The target is a DUF3297 family protein from Caulobacteraceae.

Target sequence: MADDLPDRLCTNPRSPYYDETLLQQGIGIRFRGEEKTNVDEYCVSEGWVKVAVGNKVDRKGNPMTIKLSGPVEPYLKPNE

Starting nanobody, numbered sequentially along the chain, as is the target: QVQLQESGGGSVQAGGSLRLSCVASGSIYYINTMDWYRQAPGKQRELVAGILSRGRTKYGDFVKGRFTISRDNAKNTVYLQMDSLKPEDTAVYYCAAGVIYTLGRRERYWGHGTQVTVSS

Modelled complex:
Amino acid sequence: MADDLPDRLCTNPRSPYYDETLLQQGIGIRFRGEEKTNVDEYCVSEGWVKVAVGNKVDRKGNPMTIKLSGPVEPYLKPNE
Amino acid sequence: QVQLQESGGGSVQAGGSLRLSCVASGSIYYINTMDWYRQAPGKQRELVAGILSRGRTKYGDFVKGRFTISRDNAKNTVYLQMDSLKPEDTAVYYCAAGVIYTLGRRERYWGHGTQVTVSS
Repeated sequence: MADDLPDRLCTNPRSPYYDETLLQQGIGIRFRGEEKTNVDEYCVSEGWVKVAVGNKVDRKGNPMTIKLSGPVEPYLKPNE
Repeated sequence: QVQLQESGGGSVQAGGSLRLSCVASGSIYYINTMDWYRQAPGKQRELVAGILSRGRTKYGDFVKGRFTISRDNAKNTVYLQMDSLKPEDTAVYYCAAGVIYTLGRRERYWGHGTQVTVSS
């Protein structure tokens, strides 16, 4: 169960990759071998993360992000 | 940060109905969960109902179909329709929200509560 993190996961409830039950657990992201904070979405198979850009939003009110390419390793965080 | 404002509490006779509202404001991040809790004097705070961002709901066992939680995405507002009210439903009702900022950061916020009084 805890080892079954999906290939792709997103914090935006409008995304098809949003999992409202899983997101009640803390998710850590190791990107290019190092802990990466501010990750809003990841995809392991395609090798990228999307990170938030400050507090900026698009015209629909979604947080603005930038996409960074590289190896991604998601994991469950204890007690978060 | 997120601020929660409850409204809709008041006094009603047994068998009556009330509709509580809770409006979230502040942070531009997404609210994952919104819940209602209640606490009567001398009792522990207990879950009444919860709703996730896509509408999945849960209810405390004592609700037994009398209450319905719903959510207005456009207004960042959660509602609790309370029907068939009983004197034992008398309590302060609190709104709570779970906010996800990033995949690794979650925060929970509480409102100040609204009084519901059901007289026999």

The complexes described here are all models, and the binding outcomes are predictions drawn from them rather than measurements.

## Design 1: S53A

S53A, in CDR2, leaves predicted binding about the same. The binder's Ser53 rests against target Pro13 and hydrogen-bonds to target Tyr18. Alanine keeps the proline contact but has no hydroxyl for the bond, and binder Ile28 also slips off target Asn55 and Val57. These contacts appear dispensable here. The starting nanobody remains the reference, the best design so far, on which the next is built.

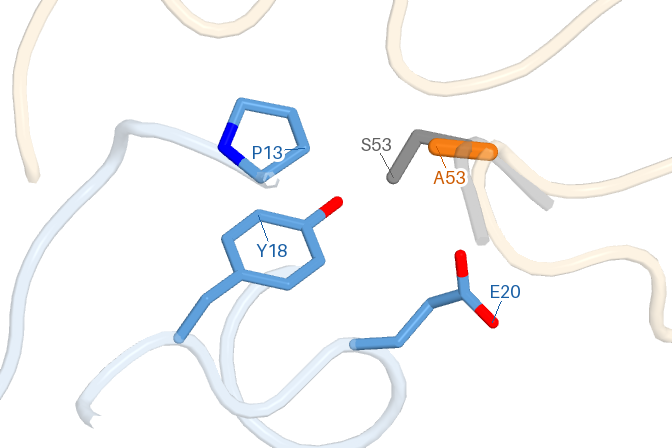
S53A beside target Pro13, Tyr18 and Glu20, with the old side chain in gray, the new one in orange and target residues in blue. In every panel, a dashed line is a polar contact in that particular model; the text goes by what most predictions agree on, which may be fewer bonds.

## Design 2: G55N/I100L

G55N/I100L is a poorer predicted binder. In the reference, CDR2's Gly55 has no steady contact with the target, while CDR3's Ile100 lies against target Thr11 and Leu23. The mutant cannot be placed with confidence, so there are no new contacts to read. Leucine's different branching might fit less well, or the loop might need glycine's flexibility. Neither mutation is kept.

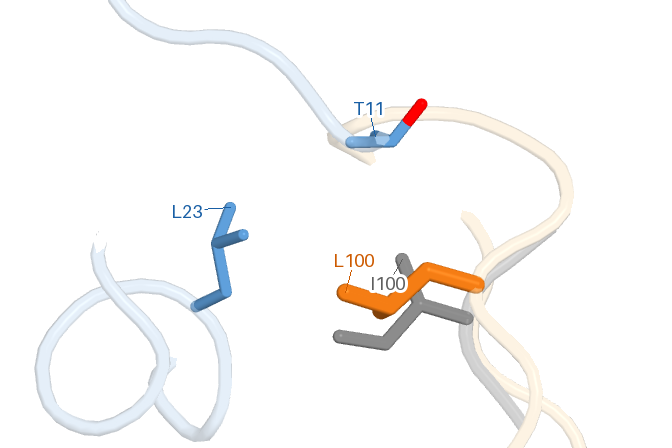
I100L with target Thr11 and Leu23.

## Design 3: N32L/S53G/G55L/L103V

The combination N32L/S53G/G55L/L103V underperforms in silico. It removes the side chains through which binder Asn32 and Ser53 hydrogen-bond to target Tyr18, and adds bulk at position 55. It also shortens CDR3's Leu103, which nestles among target Leu9, Ile27, Ile29, Val39 and their neighbors. The model finds no reliable binding mode, and the loss cannot be assigned to any one mutation. The reference stands.

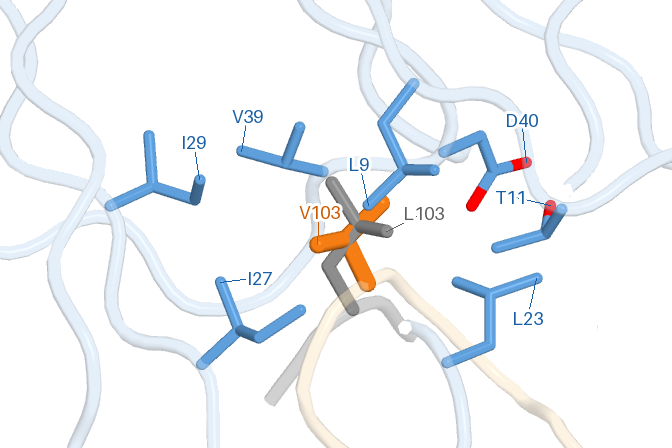
L103V amid target Leu9, Thr11, Leu23, Ile27, Ile29, Val39 and Asp40.

## Design 4: Y30D

On its own, Y30D in CDR1 is predicted to weaken binding. The binder's Tyr30 bridges separate target loops, lying against Asn12 and Pro13 on one side and Asn62 and Pro63 on the other, with hydrogen bonds to the asparagines. With aspartate, the docking becomes uncertain. Aromatic rings pack well against proline, and a short, charged side chain probably cannot replace that surface or span the gap. Tyr30 stays.

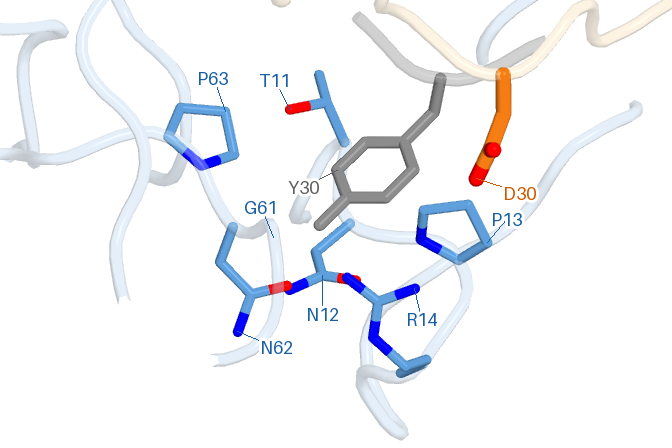
Y30D near target Asn12, Pro13, Asn62 and Pro63.

## Design 5: G98L

With G98L, in CDR3, the nanobody is predicted to bind better. Glycine makes no lasting contact, whereas leucine reaches Gln24 on a target helix. Binder Asn32 gains a hydrogen bond to the backbone of target Glu20, and binder Arg54 now leans on that glutamate. Some contacts lapse, including the bond from binder Tyr30 to target Asn62. Leucine may be filling empty space beside the helix, or steadying CDR3. This design becomes the reference.

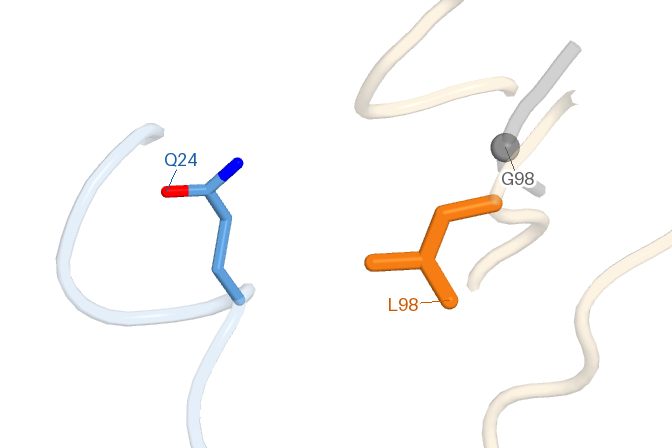
G98L next to target Gln24.

## Design 6: Y30R/L52N

Y30R/L52N is predicted to bind worse. Binder Tyr30 covers target Thr11, Asn12, Pro13 and Pro63, but arginine only grazes Val57, Gly61 and Pro63. In CDR2, replacing Leu52 with asparagine adds a hydrogen bond to target Glu20 and gives up packing on Gln24. Binder Ser53 and Arg54 lose their bonds to target Tyr18 and Ser15, respectively. Given Y30D, the missing ring is the likelier cause, though it is not isolated here. Both mutations are dropped.

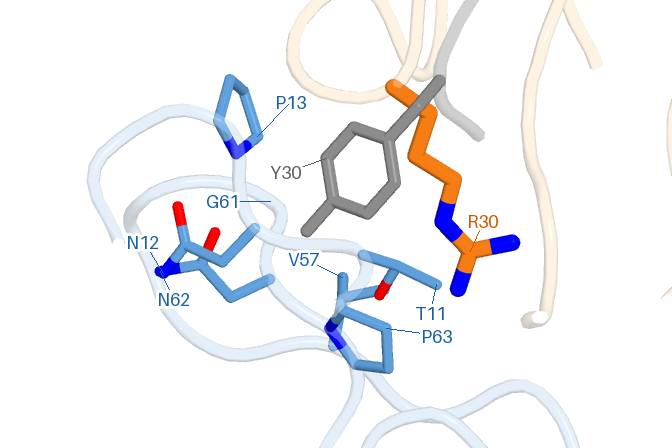
Y30R with target Thr11, Asn12, Pro13, Val57, Gly61 and Pro63.

## Design 7: Y30I/R54W

Y30I/R54W is a far poorer predicted binder. Along with Tyr30, it replaces CDR2's Arg54, which hydrogen-bonds to the backbone of target Pro13 and Ser15 and packs against Tyr18 and Glu20. No trustworthy arrangement emerges for the mutant. Isoleucine lacks tyrosine's reach and hydroxyl, and rigid tryptophan is unlikely to mimic arginine's hydrogen bonding, so either could be responsible. The reference is unchanged.

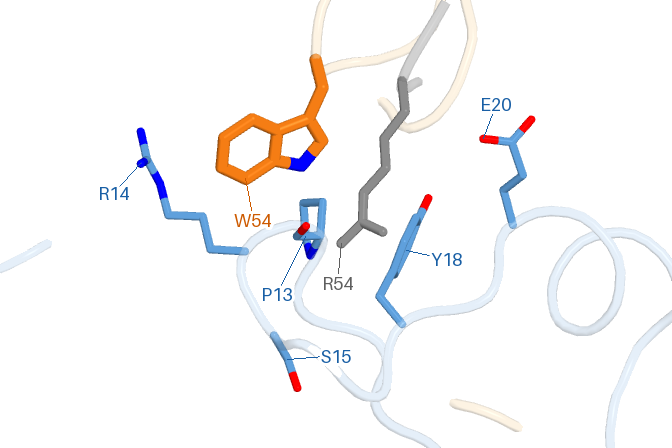
R54W beside target Pro13, Arg14, Ser15, Tyr18 and Glu20.

## Design 8: Y30T/T33Y

The CDR1 pair Y30T/T33Y is predicted to bind much more weakly. In the reference, binder Thr33 hydrogen-bonds to target Gln24, and Tyr30 covers the target's Pro13 and Pro63. The mutant's position on the target is unresolved. Threonine is probably too small to do Tyr30's job, and a ring at 33 may crowd the helix. Neither is carried forward.

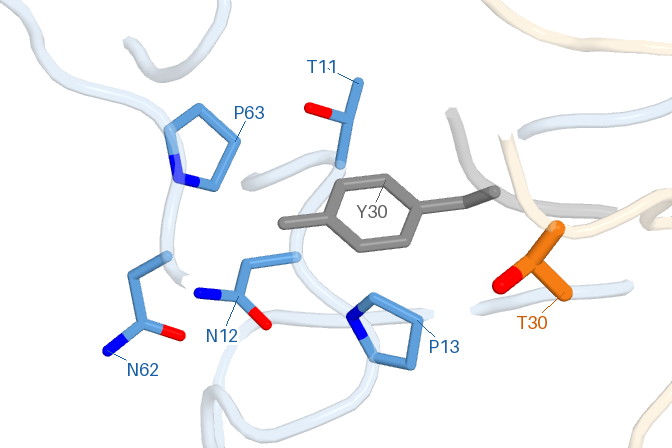
Y30T among target Thr11, Asn12, Pro13, Asn62 and Pro63.

## Design 9: G104S

G104S, in CDR3, outperforms the reference in silico. In that model, the glycine only brushes target Ile27 and Lys77. Serine hydrogen-bonds to the backbone of Ile27, on a target strand, and rests against target Thr37. A small polar side chain seems to suit this exposed backbone, and replacing glycine may also stiffen the loop. The reference now carries G98L/G104S.

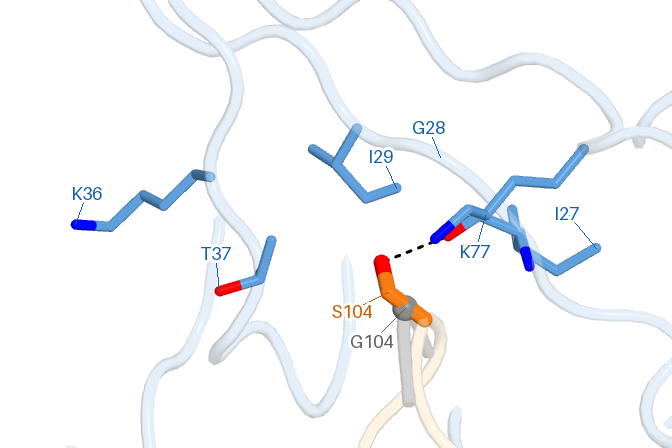
G104S near target Ile27, Thr37 and Lys77.

## Design 10: T102S

Predicted binding is essentially unchanged by T102S in CDR3. Like threonine, serine hydrogen-bonds to the backbone of target Thr37 and sits against Asn38, which suggests the methyl group adds little. Binder Ser104 shifts its hydrogen bond from the backbone of target Ile27 to that of Thr37, and binder Ser53 loses a bond to target Glu20. The reference keeps Thr102.

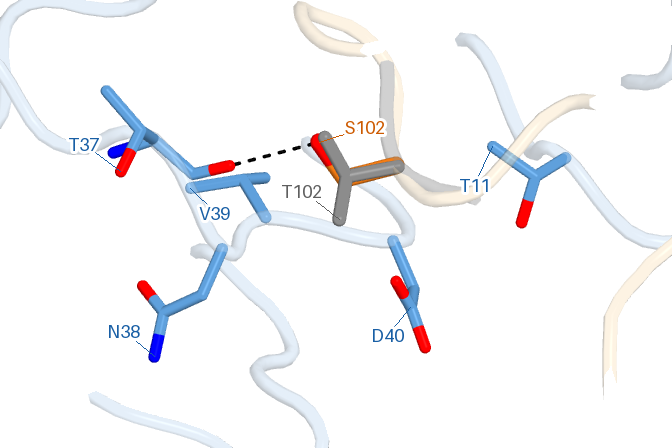
T102S alongside target Thr37, Asn38 and Val39.

## Design 11: L52G/T102S

L52G/T102S is predicted to strengthen binding. Ser102 again preserves threonine's contacts, while Gly52 gives up most of leucine's packing on target Glu20. Binder Arg54 also leaves Glu20, but binder Asn32 gains a hydrogen bond to target Gln24, Ser53 settles on target Pro13, and Leu103 reaches target Cys10. Since T102S alone is neutral, L52G probably drives the gain, perhaps by giving neighboring residues room to seat themselves. Both mutations enter the reference.

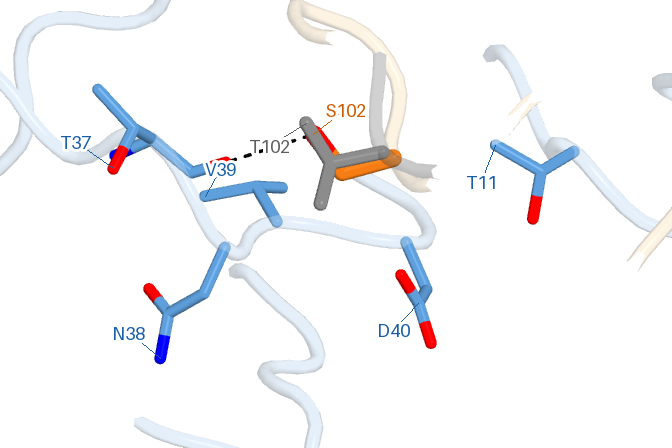
T102S with target Thr11, Thr37, Asn38, Val39 and Asp40.

## Design 12: G52H/S53I/R54G/I100L

G52H/S53I/R54G/I100L underperforms by a wide margin in silico. Binder His52 forms hydrogen bonds to target Tyr18 and Glu20, and binder Arg56 gains a salt bridge to Glu20. However, Ile53 keeps only the contact with target Pro13, and Gly54 loses arginine's hold on the target's Pro13 and Ser15 backbone and Tyr18 ring. Leu100 retains target Leu23 but not Thr11. The new polar contacts apparently cannot offset the combined losses, and the design is set aside.

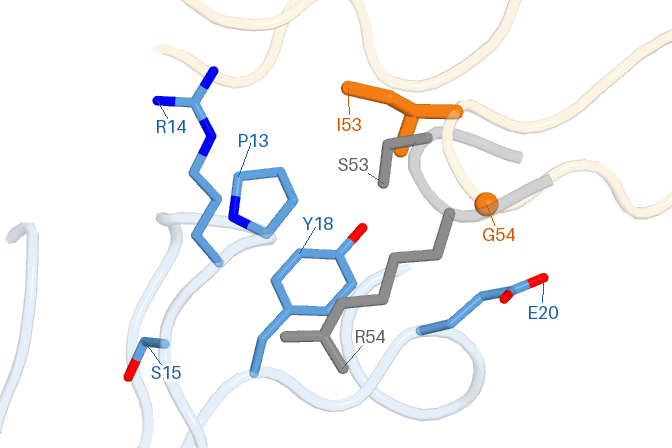
S53I/R54G facing target Pro13, Ser15, Tyr18 and Glu20.

## Design 13: S53E/R54N/L98I/R105N

For S53E/R54N/L98I/R105N, predicted binding is far worse. Binder Glu53 loses serine's bond to target Tyr18 and brings a negative charge near target Glu20. Asn54 no longer reaches the target's Pro13 and Ser15 backbone, and Ile98 only skims target Gln24. In CDR3, Asn105 keeps arginine's bond to the backbone of target Thr37 but not its packing. Loss of Arg54 is again a suspect, though not the only one. None of these mutations is kept.

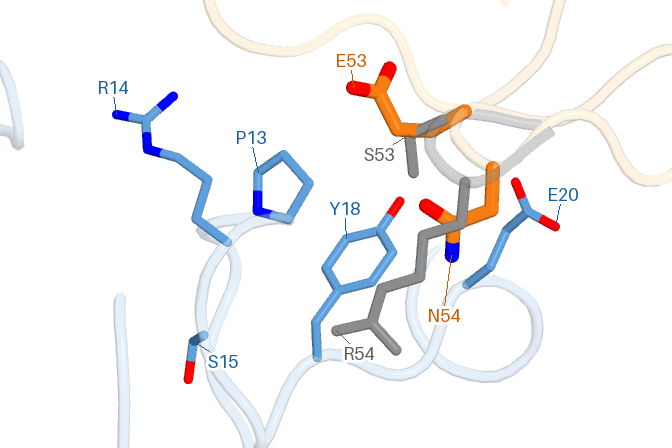
S53E/R54N beside target Pro13, Ser15, Tyr18 and Glu20.

## Design 14: L103F

The single mutation L103F is predicted to weaken binding greatly. Binder Leu103 occupies a largely hydrophobic site while its main chain hydrogen-bonds to the main chain of target Ile27 and Val39. Phenylalanine adds packing on target Leu23, Ile27 and Ile29, yet loses the main-chain bond to Ile27. Binder Leu98 also comes off target Gln24. The ring may be too bulky to let CDR3 seat properly, a cost that extra hydrophobic contact does not repay. The reference retains Leu103.

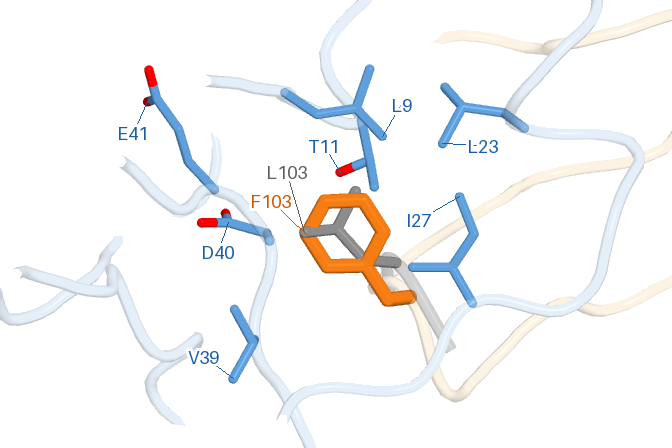
L103F surrounded by target Leu9, Thr11, Leu23, Ile27, Val39, Asp40 and Glu41.

## Design 15: Y30H/R54N/L103F/R106N

Y30H/R54N/L103F/R106N is also predicted to bind far worse. The nanobody shifts on the target. Of tyrosine's contacts, His30 keeps only target Pro63, and Asn54 scarcely reaches target Pro13. Phe103 again lacks the main-chain bond to target Ile27. CDR3's Arg106 hydrogen-bonds to the backbone of target Gln24 and Gln25, whereas asparagine makes no steady contact. L103F alone causes a large drop, so the cost of the others is unclear. The reference holds.

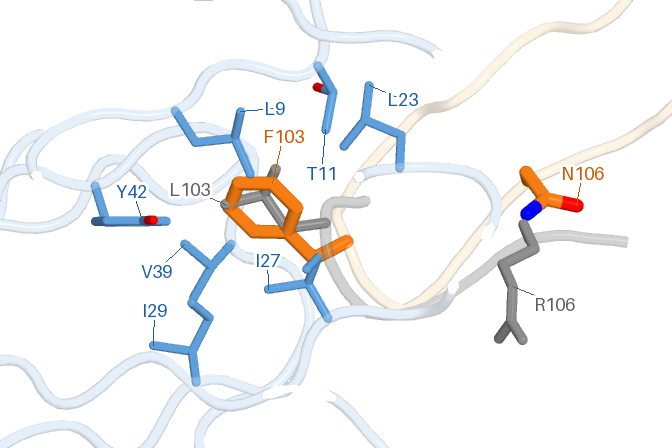
L103F/R106N, with target Leu9, Thr11, Leu23, Ile27, Ile29, Val39 and Tyr42.

## Design 16: N32M/S53A/L98V/L103T

N32M/S53A/L98V/L103T is predicted to bind more tightly. In CDR1, Met32 trades asparagine's hydrogen bonds for packing along target Glu20, Leu23 and Gln24, a helical surface that plausibly suits a flexible, nonpolar side chain. Ala53 stays on target Pro13, while Val98 lets go of target Gln24, so that contact is apparently not essential.

Binder Thr103 covers less of the target than leucine but keeps the main-chain bonds to Ile27 and Val39 and adds a side-chain hydrogen bond to the Ile27 backbone. Binder Arg106 moves its bond from the backbone of target Gln24 to that of Leu23. Met32 and Thr103 are plausible contributors, though neither is tested alone. All four mutations pass into the reference.

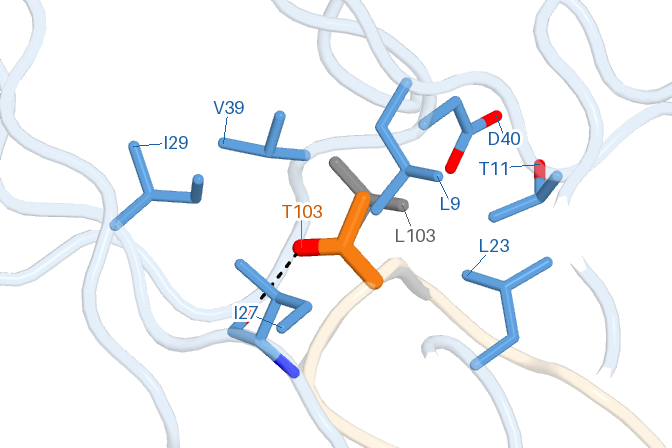
L103T among target Leu9, Leu23, Ile27 and Val39.

## Design 17: S104D

S104D makes no appreciable difference in silico. Like serine, aspartate keeps position 104's main-chain bond to target Ile27. It gains contact with target Lys77 but sits near the like-charged target Glu35, and these effects may cancel. Binder Ser102 also loses its bond to target Thr37. Ser104 is retained.

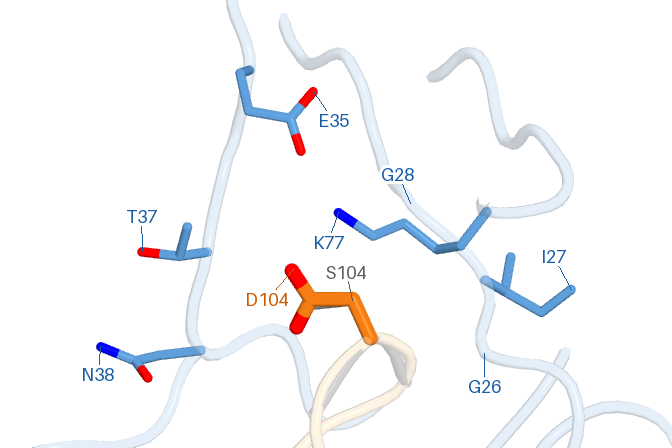
S104D with target Ile27, Glu35, Thr37 and Lys77.

## The resulting nanobody

Design 16 is the best overall, differing from the start by N32M/L52G/S53A/G98V/T102S/L103T/G104S. It is a far better predicted binder than the starting nanobody, and its interface is modeled with confidence.

Final sequence: QVQLQESGGGSVQAGGSLRLSCVASGSIYYIMTMDWYRQAPGKQRELVAGIGARGRTKYGDFVKGRFTISRDNAKNTVYLQMDSLKPEDTAVYYCAAVVIYSTSRRERYWGHGTQVTVSS

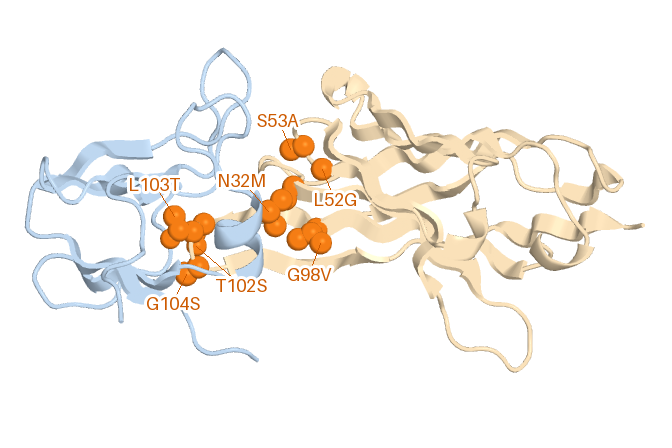
The whole final complex, with the target in pale blue, the binder in pale orange and side chains that differ from the start as orange spheres.

## What the target wants

The predictions favor keeping binder Tyr30 across the target's Pro13 and Pro63 loops, and binder Arg54 against the backbone of target Pro13 and Ser15. Every design replacing either is a poorer predicted binder, although Arg54 is never changed alone.

In CDR3, they favor a modest side chain at 103, leucine or threonine, with the main chain bonded to target Ile27 and Val39. Size alone is no guarantee, since valine appears in a design that underperforms. Serine improves on glycine at 104, where aspartate is tolerated, and serine or threonine serves at 102. The best model also retains binder Ile100 against target Thr11 and Leu23, and Arg105 and Arg106 bonded to target backbone.

Around the target's Glu20 to Gln24 helix, the models favor small residues at binder positions 52 and 53 and an aliphatic side chain at 98, with methionine at 32 supported only in combination. They argue against phenylalanine at 103, and against giving up the contacts of Tyr30 or Arg54 in exchange for new polar bonds to target Glu20.